# Substitutions in a minibinder against a universal stress protein

The target was a universal stress protein from Peptococcus simiae, possibly a single domain of it: MMKHILLPIDGSECALRAVAAANEMALAFGAKVTLLYVIPDPRKEGVIQGQEAMILSESKAAPLARQHLEKAQKSLDPGIQTAISLQKGVVSRTIEKEAASNDYDFIVMGTEGMGSALKRLLLGSVTRHVLEHVTIPVLVIR

The starting binder had 84 residues: MILILEDGNITIEANIKELEKIAEFAKKLKKYYPYRKLVVKDGIARLILGKDEKSFEKIFKEYEKEAEKVVDIDDDDFIEKVKK

Here is the predicted structure of the unmutated complex.
Amino acid sequence: MMKHILLPIDGSECALRAVAAANEMALAFGAKVTLLYVIPDPRKEGVIQGQEAMILSESKAAPLARQHLEKAQKSLDPGIQTAISLQKGVVSRTIEKEAASNDYDFIVMGTEGMGSALKRLLLGSVTRHVLEHVTIPVLVIR
Amino acid sequence: MILILEDGNITIEANIKELEKIAEFAKKLKKYYPYRKLVVKDGIARLILGKDEKSFEKIFKEYEKEAEKVVDIDDDDFIEKVKK
């Protein structure tokens, strides 16, 4: 039964639709929602050359990610129990790891895609990875 | 289990072993998605849940064209009808 929803977001318009859908699911099932923002790992080669990029990433990425998380949290119905999680890593693998490491039983995530429900779903690489590797239900928002 | 939300409709693909799970899911959503039909083709069940009749019928008609069976998920014997 749906009791704990994992909601990955990235500040896109697709993520806004995912937040709205998670709100609806949480109200229907009485579920709590954890909002997850993953800051992409820069895949550093030569940490010395990447030091300015790392500093800029920390000075800009974390505040921006928190801003997105707080906006999304505020848009959820105030009666829904919510938490935020800010992590760094490879986005798809971080979502997979988070989904497996806690008591989540449902994922809501958006994707870029055009098409009807009758066609094969056009998925971004993150969403495809999650669908291929997690065992809990996933609601994909188009 | 993969669920797709598009244009106010949720579509769920399930194998026969998952029918009880999707029925329980659909029951919780009945207030929000009152238009619902289950279509079966090639051993795959697809549950269509809609918020409004117009958008629901548009999606349902596309699945119905190739359906081998159309079943009401709210019927107490729907699993038997799917497996029949």

The site combined a target strand, Val138 to Ile141, with nearby Phe106 and a helix carrying Glu24, Met25, Ala28 and Phe29. The binder's first strand paired with that strand through backbone hydrogen bonds, while its first helix lay against the target's helix.

All structures and binding outcomes here were computed, and none came from an assay. Each variant was built on the best design so far, called the reference, and compared with it. Substitutions always refer to the binder.

## p.Phe25Tyr

Binder Phe25 packed against target Met2, Phe29 and Phe106. Predicted affinity after p.Phe25Tyr stood above that of the starting design, making this variant the reference.

Tyrosine kept the same partners. It may have preserved the aromatic packing while offering a hydroxyl to water, though the contacts did not explain the gain.

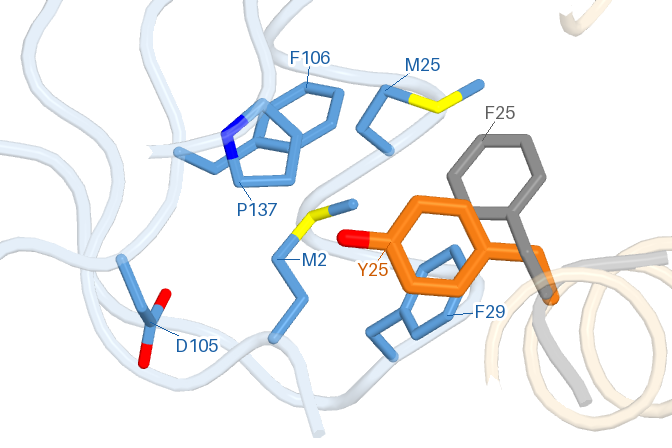
Close-up of p.Phe25Tyr, with the old side chain gray, the new one orange, and target residues including Met2, Phe29 and Phe106 blue. The close-ups each come from a single predicted structure, whose polar contacts are dashed; only those that persist from model to model count as bonds in the text.

## p.Glu6Phe and p.Leu29His

Binder Glu6 formed a salt bridge with target Arg142, and binder Leu29 rested on target Met25 and Phe29. The substitutions sharply reduced predicted affinity and were dropped.

The pose shifted. The new phenylalanine found no stable partner, the histidine hydrogen-bonded to target Ala28's backbone, and binder Leu3 lost target Phe106. Removing either the charge pair or the greasy anchor could have been responsible.

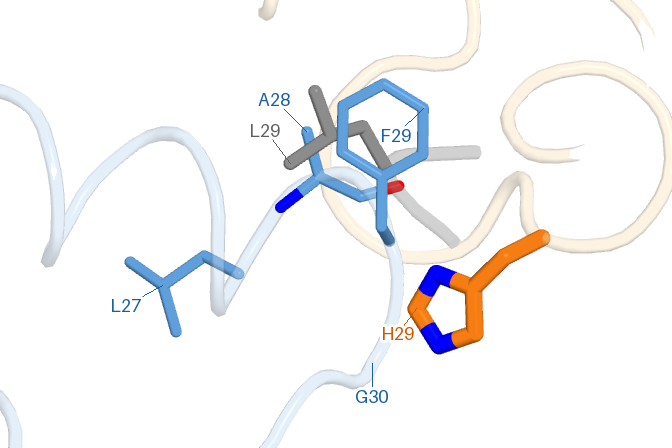
p.Leu29His near target Ala28, Phe29 and Gly30, with the old binder overlaid on the new pose.

## p.Leu29Pro

Leu29, in the binder's first helix, contacted target Met25 and Phe29. With proline there, modelled binding went far down.

No reliable pose emerged. Proline lacks the amide hydrogen that a helix uses for bonding, so it probably distorted the helix as well as removing leucine's packing.

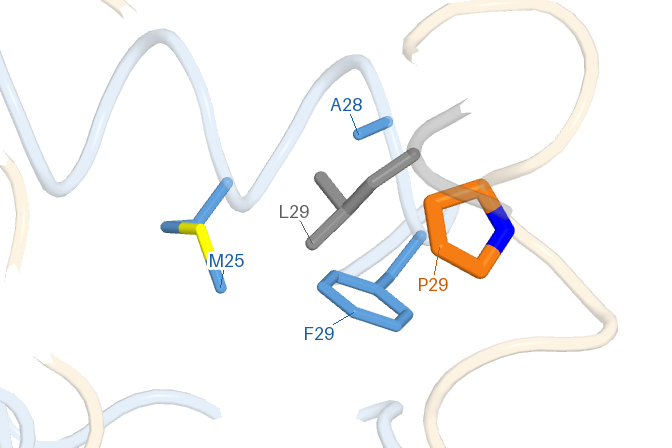
p.Leu29Pro beside target Met25, Ala28 and Phe29.

## p.Leu3Tyr, p.Tyr25Arg, p.Leu29Gln and p.Glu62Asp

Binder Leu3 touched target Phe106 and Leu139, binder Tyr25 and Leu29 shared target Phe29, and binder Glu62 lay outside the interface. Once all four were replaced, the predicted interaction was severely undermined.

The binder could not be placed with confidence. Adding polar or charged groups at three positions facing a hydrophobic surface was the likely cost.

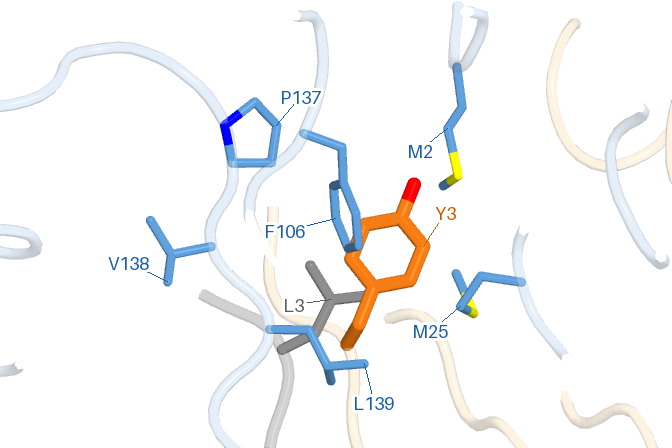
p.Leu3Tyr with target Phe106, Leu139 and their neighbors.

## p.Leu3Ile

Besides packing on target Phe106 and Leu139, binder Leu3 made backbone bonds to target Val138 and Val140. Computed affinity after p.Leu3Ile fell far below that of the reference.

The model gave no dependable pose. Isoleucine is as hydrophobic as leucine but branches at the beta carbon, suggesting that shape mattered here.

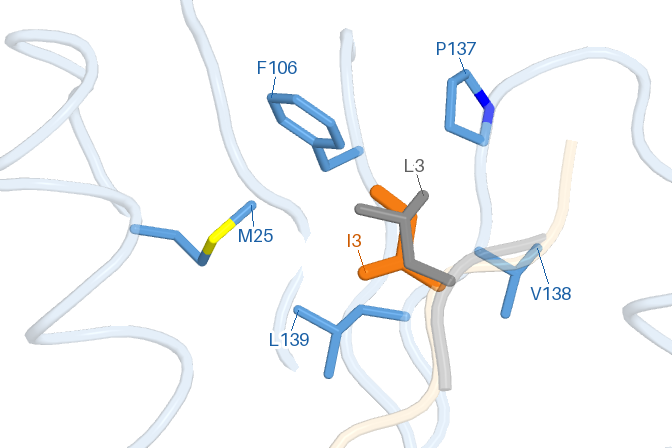
p.Leu3Ile near target Phe106 and Leu139.

## p.Met1Ile, p.Leu3Val, p.Ile4Lys and p.Glu62Phe

Binder Met1 touched target Pro137, Leu3 met target Phe106 and Leu139, and Ile4 met target Leu121 and Arg142. Binder Glu62 had no regular partner. These substitutions greatly reduced expected affinity.

The pose was uncertain. Valine repeated the beta branching at position 3, and lysine put a positive charge near target Arg142, so either might have hurt.

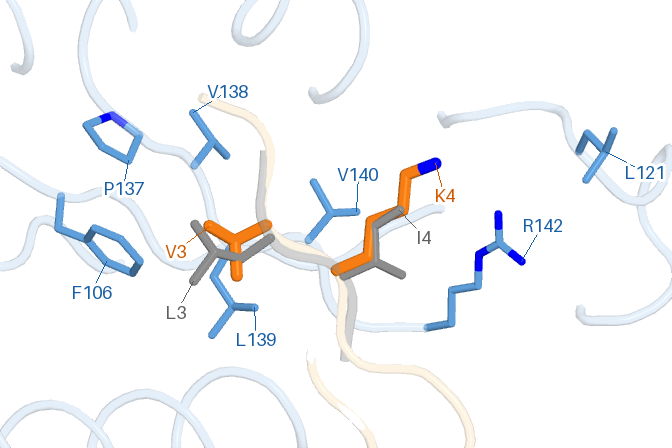
p.Leu3Val and p.Ile4Lys with target Phe106, Leu121, Leu139 and Arg142.

## p.Leu5Phe and p.Glu24Met

Binder Leu5 packed on target Ile141 and made backbone bonds to target Val140 and Arg142, while binder Glu24 touched target Met1. With both substitutions, predicted binding dropped steeply.

Both new residues kept those contacts, leaving the loss unexplained. A rigid ring may simply have fitted position 5 poorly.

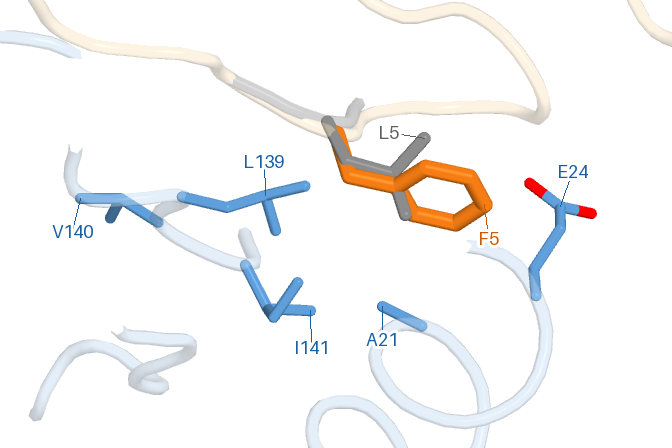
p.Leu5Phe near target Ala21, Val140 and Ile141.

## p.Leu3Phe and p.Lys28Asn

Binder Leu3 lay against target Phe106 and Leu139, and binder Lys28 against target Met1 and Phe29. Once both substitutions were made, the modelled interaction was strengthened, and this variant became the reference.

Binder Phe3 kept leucine's contacts, Asn28 retained only target Phe29, and Tyr25 traded target Phe106 for target Met1. The larger ring at position 3 plausibly filled the hydrophobic patch better, although the asparagine may have contributed.

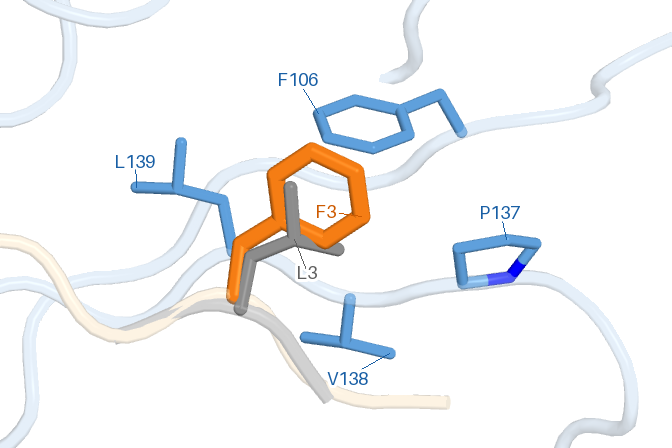
p.Leu3Phe beside target Phe106 and Leu139.

## p.Phe3Ile and p.Ile4Lys

Binder Phe3 packed on target Phe106 and Leu139, and binder Ile4 on target Val140 and Arg142. Predicted affinity after these substitutions stood far below that of the reference.

Isoleucine kept phenylalanine's partners, but lysine only grazed target Leu139 and Val140. Binder Met1 lost its backbone bond to target Val138, and binder Ile2 lost its packing, suggesting a loosened strand.

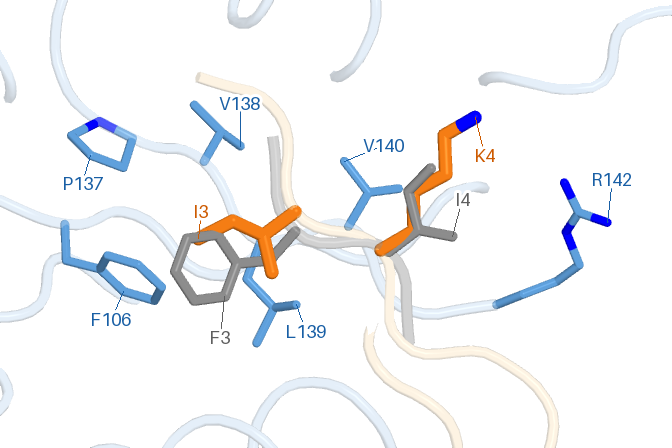
p.Phe3Ile and p.Ile4Lys with target Phe106, Leu139, Val140 and Arg142.

## p.Ile2Phe, p.Phe3Ile, p.Glu6Phe and p.Asn28Phe

Binder Ile2 touched target Leu131 and Val140. The binder's Phe3, Glu6 and Asn28 met target Phe106, Arg142 and Phe29, respectively. The substitutions markedly reduced computed affinity.

No trustworthy pose resulted. The added rings evidently could not offset the likely costs of isoleucine at position 3 and removing the acid at position 6.

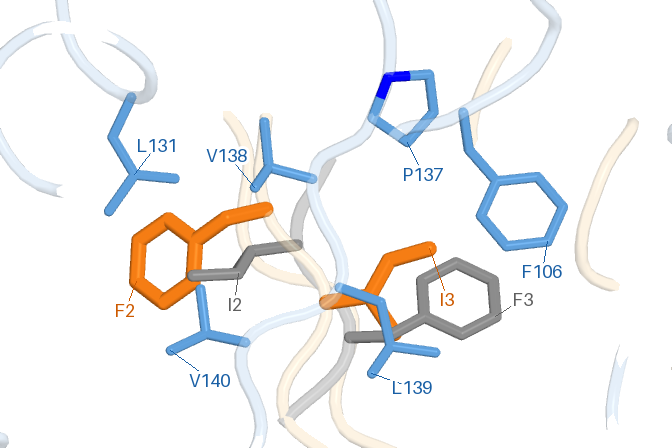
p.Phe3Ile and p.Ile2Phe near target Phe106, Leu131, Leu139 and Val140.

## p.Glu6Met, p.Leu29His, p.Tyr32Phe and p.Lys51Leu

Binder Glu6 and Lys51 formed salt bridges with target Arg142 and Glu24, respectively. Binder Leu29 touched target Met25 and Phe29, and binder Tyr32 touched target Ala28. With all four replaced, expected binding went far down.

The placement was unreliable, perhaps because both charge pairs disappeared along with the leucine.

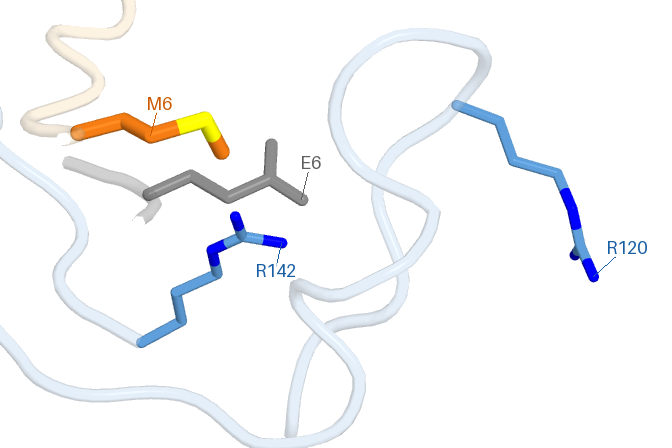
p.Glu6Met near target Arg120 and Arg142.

## p.Leu5Val, p.Ile10Thr, p.Tyr25Phe and p.Tyr32Leu

Binder Leu5 met target Ile141, and Ile10 brushed target Glu24 and Met25. Binder Tyr25 touched target Met1, Met2 and Phe29, and Tyr32 touched target Ala28. Once these were substituted, the predicted interaction was undermined.

Binder Val5 added target Leu139, Phe25 added target Phe106 and Pro137, and Leu32 moved to target Glu24, while Thr10 made no lasting contact. Extra partners did not ensure improvement, and undoing the earlier tyrosine substitution probably cost something.

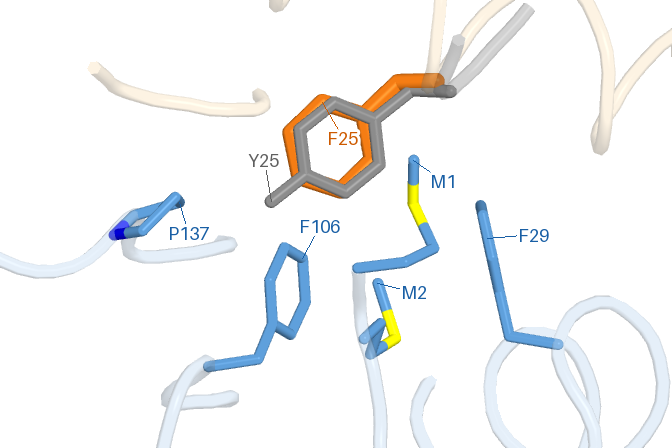
p.Tyr25Phe among target Met1, Met2, Phe29, Phe106 and Pro137.

## p.Ile4Tyr, p.Tyr25Leu, p.Leu29Phe and p.Lys51Arg

Binder Ile4 touched target Val140 and Arg142, binder Tyr25 and Leu29 both met target Phe29, and binder Lys51 paired with target Glu24. Modelled affinity after the substitutions stood far below that of the reference.

No convincing pose was found. Swapping the aromatic and aliphatic side chains at positions 25 and 29 may have spoiled their fit.

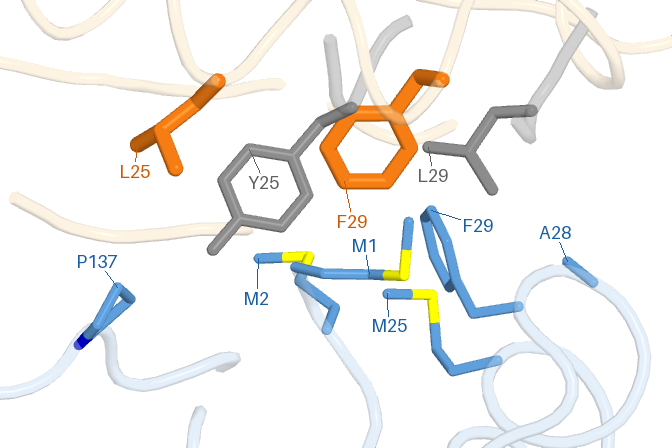
p.Leu29Phe and p.Tyr25Leu with target Met2, Met25 and Phe29.

## p.Lys21Gln, p.Ile22Val, p.Tyr32Arg and p.Ile59Lys

Binder Tyr32 packed on target Ala28, whereas binder Lys21, Ile22 and Ile59 had no consistent target contacts. Together the substitutions enhanced predicted affinity, and all four entered the reference.

The arginine only skimmed target Glu24, Leu27 and Ala28, and the others stayed off the interface. The contacts offered no clear explanation.

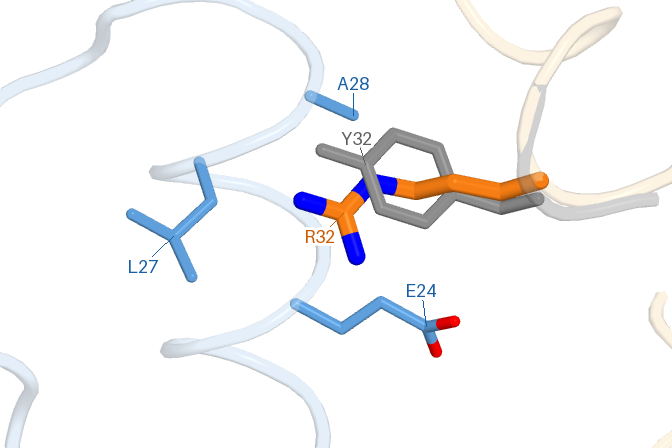
p.Tyr32Arg near target Glu24, Leu27 and Ala28.

## p.Phe3Leu, p.Asn28Tyr, p.Leu29Met and p.Lys51Asn

Binder Phe3 touched target Phe106 and Leu139, binder Asn28 and Leu29 shared target Phe29, and binder Lys51 bridged to target Glu24. With these substitutions, computed binding declined sharply.

The first three positions kept their partners, but binder Asn51 lost the salt bridge. That loss and the smaller side chain at position 3 were both plausible causes.

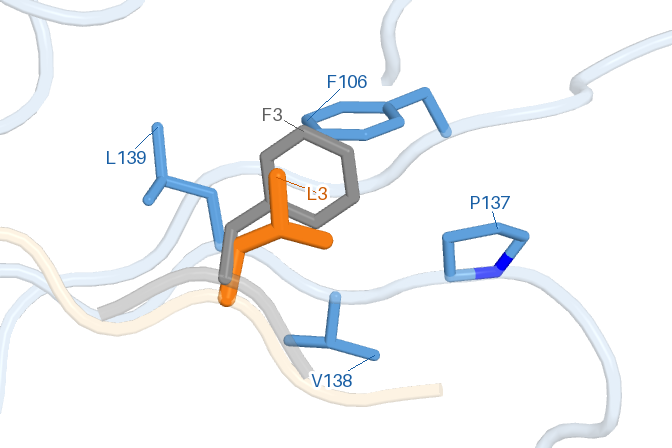
p.Phe3Leu beside target Phe106 and Leu139.

## p.Arg32Tyr

Binder Arg32 lightly touched target Glu24, Leu27 and Ala28. Once p.Arg32Tyr was made, the predicted interaction was preserved at about the same level, and the reference kept its arginine.

Tyrosine packed on target Glu24 and Ala28 without evident benefit. The earlier gain therefore probably came from binder positions 21, 22 or 59, perhaps through the binder's own fold.

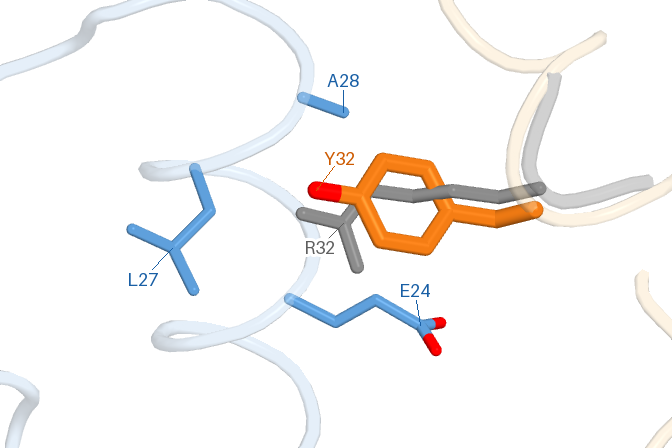
p.Arg32Tyr near target Glu24, Leu27 and Ala28.

## p.Leu5Met, p.Ile10Ala, p.Glu24Arg and p.Tyr33Asn

The binder's Leu5, Ile10 and Glu24 touched target Ile141, Met25 and Met1, respectively, and binder Tyr33 hydrogen-bonded to target Glu24. Expected affinity after the substitutions stood below that of the reference.

Binder Met5 also reached target Ala21 and Leu139, and Arg24 kept target Met1. The shorter Ala10 and Asn33 lost contact, which may have outweighed methionine's extra packing.

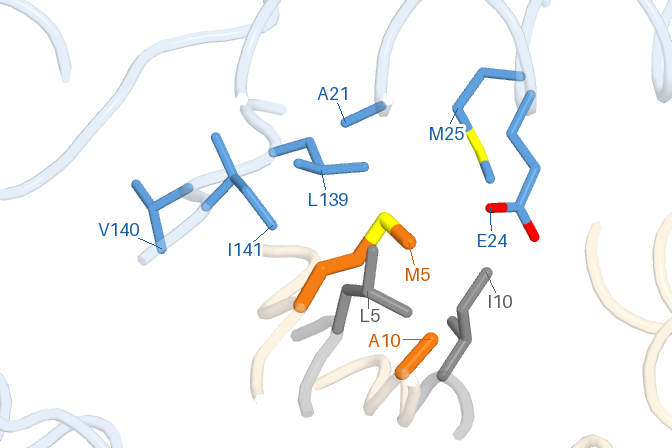
p.Leu5Met and p.Ile10Ala with target Ala21, Met25, Leu139 and Ile141.

## p.Phe3Ile, p.Leu5Phe, p.Asn28Ser and p.Tyr33Phe

Binder Phe3 and Leu5 gripped the target strand, Asn28 touched target Phe29, and Tyr33 hydrogen-bonded to target Glu24. The substitutions heavily reduced predicted affinity.

The pose could not be established. Isoleucine at position 3 and phenylalanine at position 5 had both appeared in poor variants, and position 33 also lost its hydrogen-bonding hydroxyl.

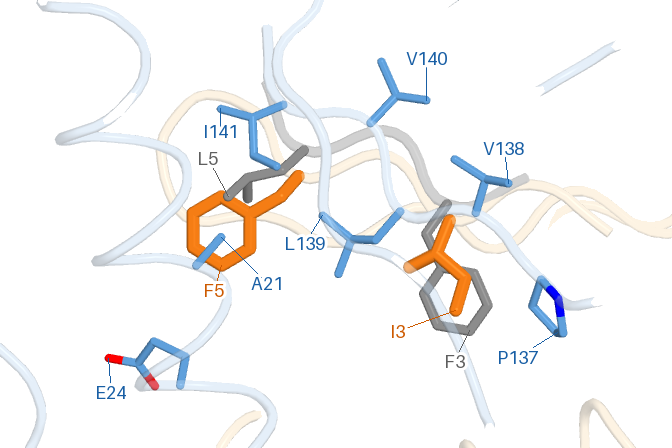
p.Leu5Phe and p.Phe3Ile along target Val138 to Ile141.

## What this target wants from a binder

The best design carried p.Leu3Phe, p.Lys21Gln, p.Ile22Val, p.Phe25Tyr, p.Lys28Asn, p.Tyr32Arg and p.Ile59Lys. Its modelled interface was confident, and its predicted binding was far better than at the start.

Final sequence: MIFILEDGNITIEANIKELEQVAEYAKNLKKRYPYRKLVVKDGIARLILGKDEKSFEKKFKEYEKEAEKVVDIDDDDFIEKVKK

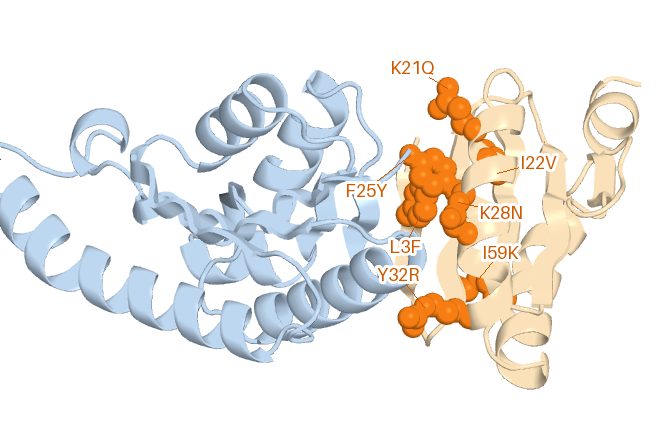
The final complex, with the target pale blue, the binder pale orange and substituted side chains as orange spheres.

The predictions favored a binder strand paired with target Val138 to Arg142 through the backbones of positions 1, 3 and 5. The best side chains tried were phenylalanine at binder position 3, against target Phe106 and Leu139, isoleucine at 4 and leucine at 5. On the binder's helix, Tyr25 and Leu29 suited the hydrophobic surface around target Phe29, while position 32 accepted arginine or tyrosine.

The favored polar contacts were binder Glu6 with target Arg142, and binder Tyr33 and Lys51 with target Glu24, though none was tested alone. The clearest things to avoid were isoleucine at position 3 and proline at 29. Lysine at 4, phenylalanine at 5 and polar residues at 29 were also suspect, but appeared only alongside other substitutions.